The target was ribonuclease VapC from an unclassified Pyrobaculum.

Target sequence: MLIIDASALAALLMPESGGEEVEKAVKETERVSTLDLAAYEVGNAVWRRVRRGELSMEEGNVVISTLLSLLETFEVFSYREVAADAFKLAVDVGITVYDAAYVVLAKRLDARLLTLDGELLRKFPDVTYAPL

Starting nanobody, numbered sequentially rather than by an antibody scheme: QVQLQESGGGLVQAGGSLRLSCAASGNIDSISLAGWYRQAPGKEREFVAGIVAGIPLYADSVKGRFTISRDNAKNTVYLQMNSLKPEDTAVYYCAALDYRSRRLYWGQGTQVTVSS

Every structure and binding outcome described here came from computational prediction, not from measurement.

The first variant carried Y58L/Y99I/R103S. In the starting template, binder Tyr99 hydrogen-bonded to the backbone of target Leu12 and lay against Gly19 and Glu20, while binder Tyr58 and Arg103 only grazed target Ser69 and Pro15, respectively. Once these substitutions were introduced, the nanobody became a weaker binder in the prediction. Ile99 rested on target Met14 and Pro15 instead. Loss of the tyrosine's hydrogen bond and reach was a plausible cause, although it was not isolated.

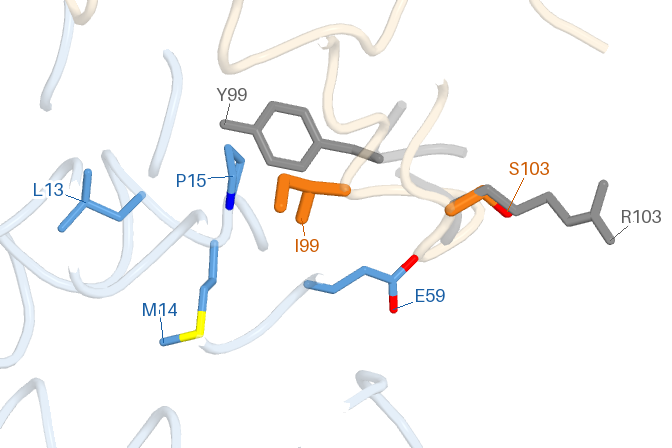
Y99I/R103S near target Leu13, Met14, Pro15 and Glu59, with the old binder overlaid on the new pose, old side chains gray, new ones orange and target residues blue. Only one of the repeated predictions is pictured each time, with dashes for its possible hydrogen bonds; the description keeps to bonds found in a majority of the models.

R102L replaced a CDR3 arginine that lightly touched target Pro15 and Ser17. Predicted binding after this substitution was reduced. The leucine settled against target Met14, Arg49 and Leu55, but binder Tyr37 lost its hydrogen bond to target Thr66, and packing on target Glu58 and Leu70 loosened. The new contacts may have shifted the binder at the expense of existing ones.

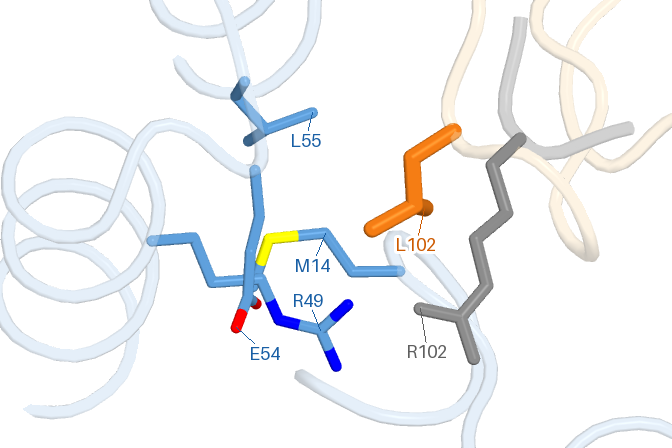
R102L near target Met14, Arg49, Glu54 and Leu55, with the old binder overlaid on the new pose.

S32G removed a CDR1 serine that hydrogen-bonded to target Glu23. It left the nanobody a stronger predicted binder, and this variant became the template. Gly32 scarcely reached the glutamate, but binder Tyr99 now packed against it, and binder Leu33 and Val52 met target Leu13. Removing the side chain probably allowed a closer fit worth more than an exposed hydrogen bond.

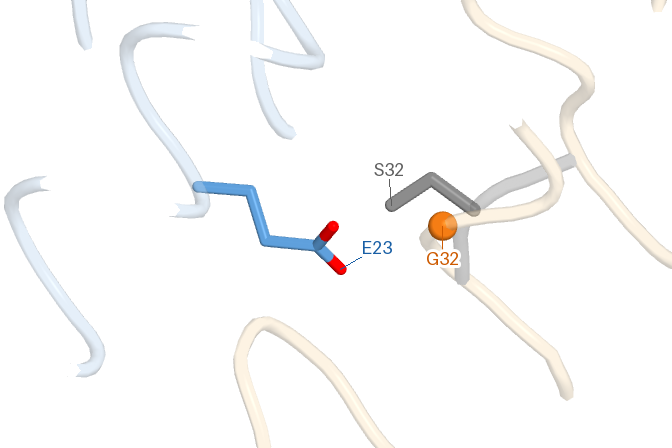
S32G beside target Glu23.

Y99R/R100G altered neighboring CDR3 residues. Tyr99 spanned target Leu12, Gly19, Glu20 and Glu23, and binder Arg100 formed a salt bridge with Glu20. With both substitutions in place, the nanobody was predicted to bind more weakly. Arg99 paired with target Glu23 but gave up Leu12, and Gly100 made no lasting contact. The new salt bridge apparently could not repay the loss of the old one and of the backbone hydrogen bond.

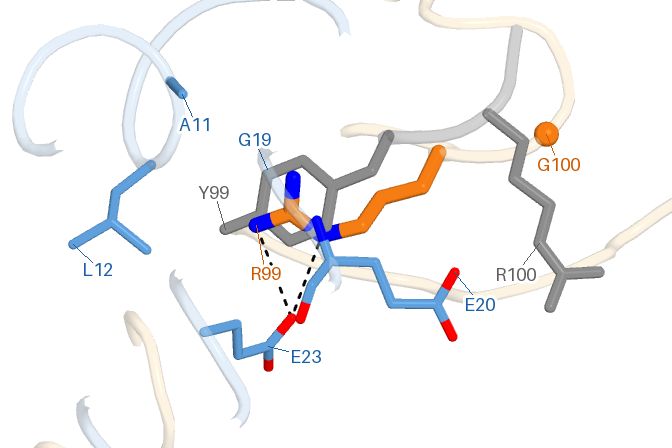
Y99R/R100G with target Leu12, Gly19, Glu20 and Glu23.

I55L/Y99M/L104R changed the same tyrosine along with binder Ile55 and Leu104, which rested on target Thr73 and Glu59, respectively. Modelled binding was greatly reduced. No reliable pose emerged, so contacts could not explain the result, although methionine lacks the hydroxyl with which tyrosine can bond to a backbone.

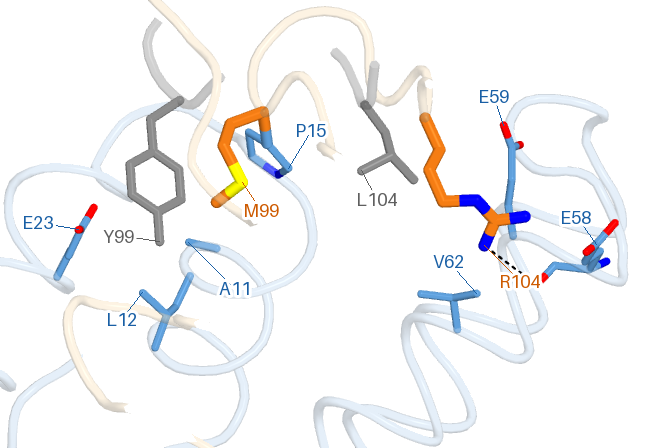
Y99M/L104R with target Leu12, Pro15, Glu23, Glu58, Glu59 and Val62.

D98S/Y99R/R102Q involved Tyr99 again, together with binder Asp98, which had no stable partner on the target, and Arg102, which lay along target Pro15, Glu16 and Ser17. The combination yielded a weaker predicted binder. Arg99 again traded target Leu12 for a salt bridge with Glu23, and Gln102 kept only target Pro15. Packing on target Leu13 by binder Leu33 and Leu97 also disappeared, as did the salt bridge from binder Arg100, suggesting a general loosening around CDR3.

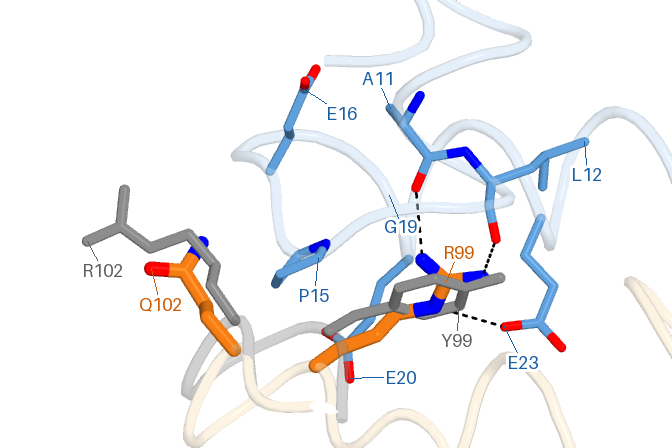
Y99R/R102Q with target Leu12, Pro15, Glu16, Glu20 and Glu23.

A53G/G54K/Y58D fell within CDR2, where Ala53 sat against target Glu23 and Val26, while binder Gly54 and Tyr58 brushed target Lys27 and Ser69. Once it was introduced, the nanobody became a far weaker predicted binder. Its placement was too uncertain to assign contacts. Losing the alanine's methyl group or bringing a lysine near target Lys27 might have contributed.

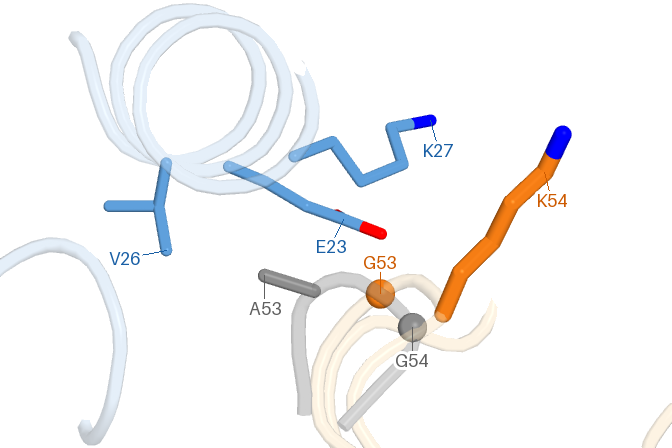
A53G/G54K with target Glu23, Val26 and Lys27.

L33V/L97K/Y99S replaced Tyr99 and two binder leucines: Leu33 touched target Leu13, and Leu97 covered target Leu13, Met14 and Pro15. Computed binding after these substitutions was reduced. Lys97 hydrogen-bonded to the backbone of target Ala11 and Met14, but neither it nor Val33 packed against Leu13, and Ser99 retained only target Glu20. The new polar bonds seemed a poor exchange for nonpolar coverage.

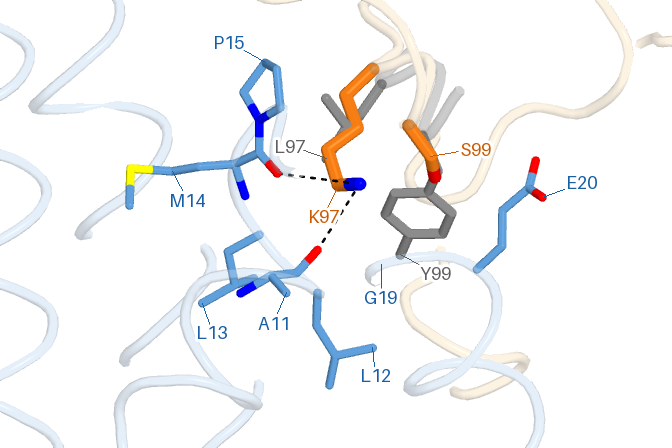
L97K/Y99S with target Ala11, Leu13, Met14, Pro15 and Glu20.

V52M/L104R exchanged binder Val52, nestled against target Leu12 and Leu13, and binder Leu104, beside target Glu59. The pair left the nanobody a much weaker predicted binder. Without a trustworthy pose, the cause remained open. Methionine may have been too long for the site, but both variants containing L104R had fared very poorly, which also cast suspicion on the arginine.

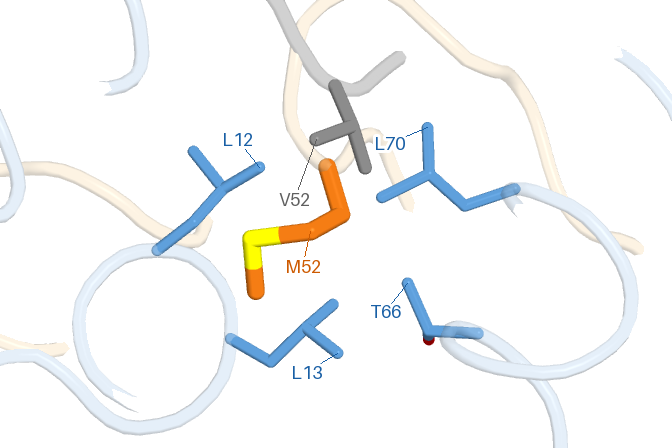
V52M among target Leu12, Leu13, Thr66 and Leu70.

G32R/G54E/Y58Q altered binder residues in only marginal contact with target Glu23, Lys27 and Ser69, respectively. With these substitutions, the nanobody became a weaker binder in the model. Glu54 gained a salt bridge to target Lys27 and Arg32 reached target Pro15, but binder Tyr99 lost its backbone hydrogen bond, and packing on target Leu12 and Leu13 diminished. Bulk at position 32 may have undone the close fit that glycine permitted.

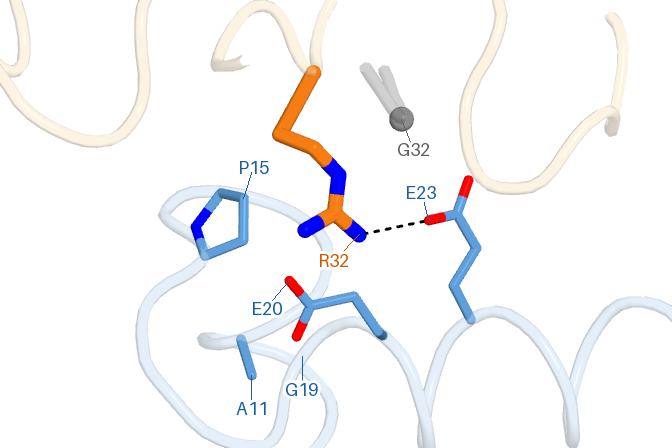
G32R with target Pro15, Gly19, Glu20 and Glu23.

A34V/L104F enlarged binder Ala34, which had no persistent target contact, and Leu104, which leaned on target Glu59. Predicted binding improved, and both substitutions joined S32G in the template. Val34 still made no steady contact, whereas Phe104 reached target Pro15, Leu55 and Val63. The ring's coverage of this nonpolar patch probably outweighed the hydrogen bond lost between binder Trp106 and target Glu59, though an indirect contribution from Val34 could not be excluded.

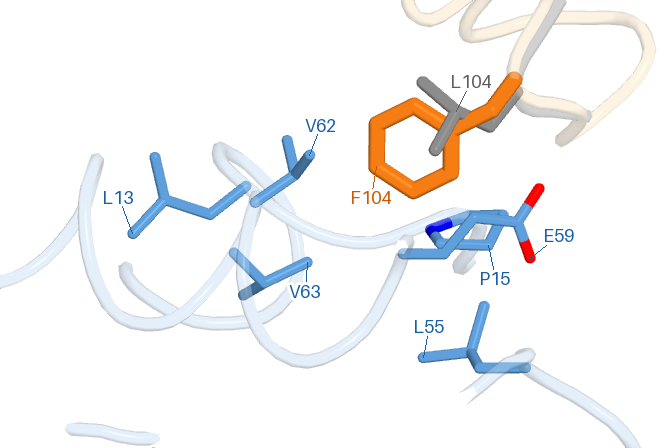
L104F with target Pro15, Leu55, Glu59 and Val63.

S30G/L33P/G54A changed binder Leu33, which lay on target Leu13, and binder Ser30 and Gly54, which skimmed target Glu20 and Lys27. It produced a stronger predicted binder and became the template. Pro33 only grazed target Leu12 and Glu23, and the other two positions stayed peripheral, so the contacts did not account for the gain. Proline may have held CDR1 in a favorable shape.

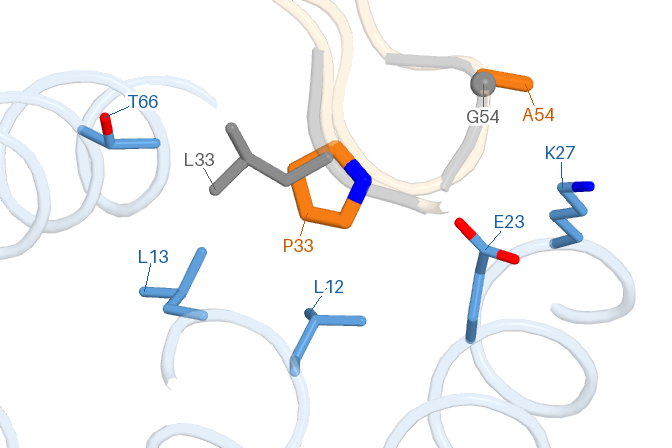
L33P/G54A with target Leu12, Leu13, Glu23 and Lys27.

A54G/Y99F/F104Q restored the glycine near target Lys27, removed the tyrosine hydroxyl near target Leu12, and replaced the ring lying on target Pro15, Leu55, Glu59 and Val63. Once these changes were made, the nanobody was expected to bind more weakly. Phe99 kept the tyrosine's packing without its hydrogen bond, and Gln104 found no stable partner. Either loss could have explained the decline.

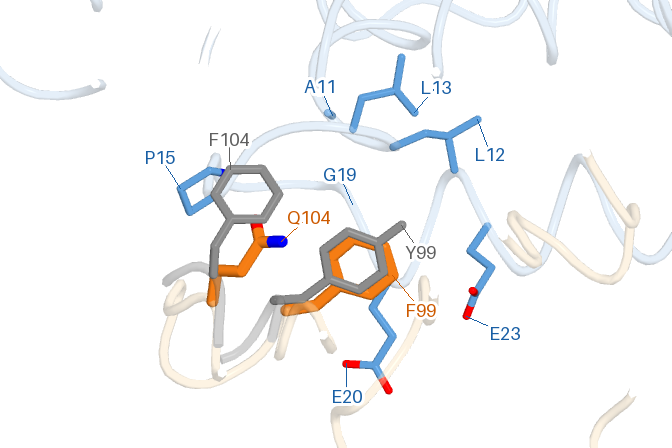
Y99F/F104Q with target Leu12, Pro15, Gly19, Glu20 and Glu23.

G30V/V52A/L97I affected binder Gly30, at the edge of target Glu20, and binder Val52 and Leu97, which together covered target Leu12 through Pro15. Binding after these substitutions was predicted to fall. Ala52 no longer packed against target Leu12 or Leu13, and Ile97 held target Met14 and Pro15 but released Leu13. This patch appeared to require suitable length and shape as well as hydrophobicity.

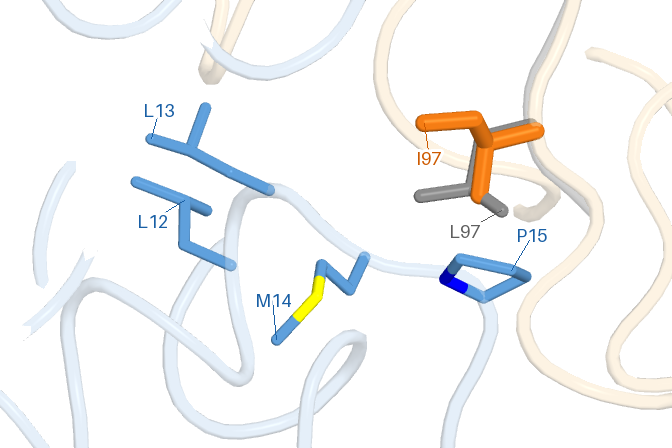
L97I with target Leu12, Leu13, Met14 and Pro15.

Y58T replaced a CDR2 tyrosine that made only glancing contact with target Ser69. It left the nanobody about as good a binder in the prediction, and the template was retained. Thr58 touched the serine just as lightly, and binder Val52 gained contact with target Leu70. The aromatic ring therefore seemed to contribute little here.

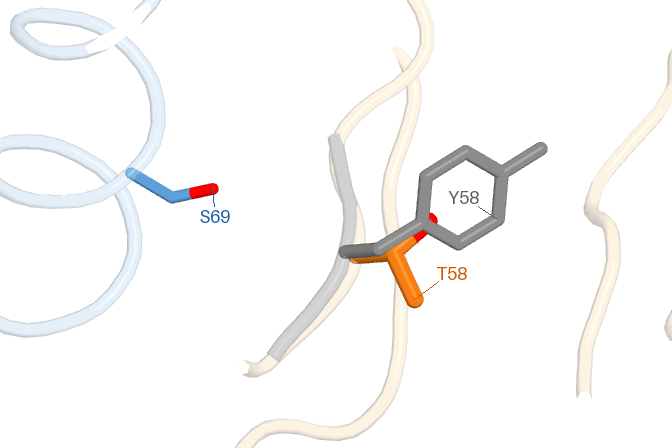
Y58T beside target Ser69.

The best design overall carried S30G/S32G/L33P/A34V/G54A/L104F. It had a confidently modelled interface and was predicted to bind far better than the starting nanobody.

Final sequence: QVQLQESGGGLVQAGGSLRLSCAASGNIDGIGPVGWYRQAPGKEREFVAGIVAAIPLYADSVKGRFTISRDNAKNTVYLQMNSLKPEDTAVYYCAALDYRSRRFYWGQGTQVTVSS

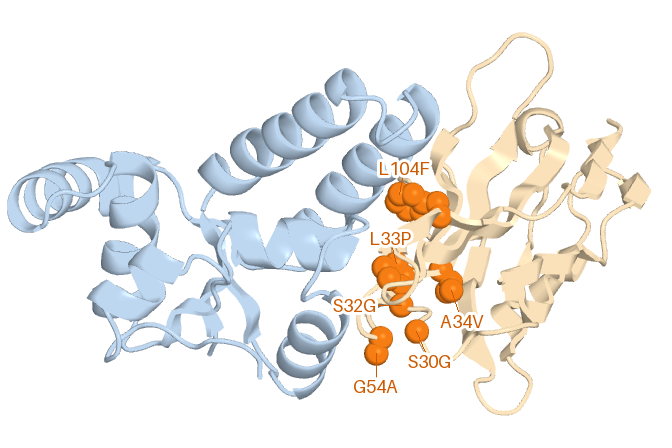
The final complex, with the target pale blue, the binder pale orange and side chains that differ from the start as orange spheres.

Taken together, the predictions favored a binder that covered the target's nonpolar Leu12 to Pro15 stretch with Val52 and Leu97, and extended onto target Leu55 and Val63 with Phe104. At binder position 99 they favored tyrosine, whose ring lay along target Gly19, Glu20 and Glu23 and whose hydroxyl could bond to the Leu12 backbone. These preferences were inferred from combined substitutions, whereas single substitutions supported glycine over serine at binder position 32, arginine over leucine at 102, and tolerance of threonine at 58. Around this core, binder Arg100 paired with target Glu20, and the untested framework residues Tyr37, Arg45, Phe47, Lys63 and Trp106 engaged the target helix from Glu58 to Glu72.

The predictions disfavored variants that replaced binder Tyr99, resized Val52, altered Leu97, added bulk at position 32 or put a polar or charged residue at 104. Although this target surface is rich in glutamates, new salt bridges and hydrogen bonds were not favored when they came at the expense of close nonpolar packing.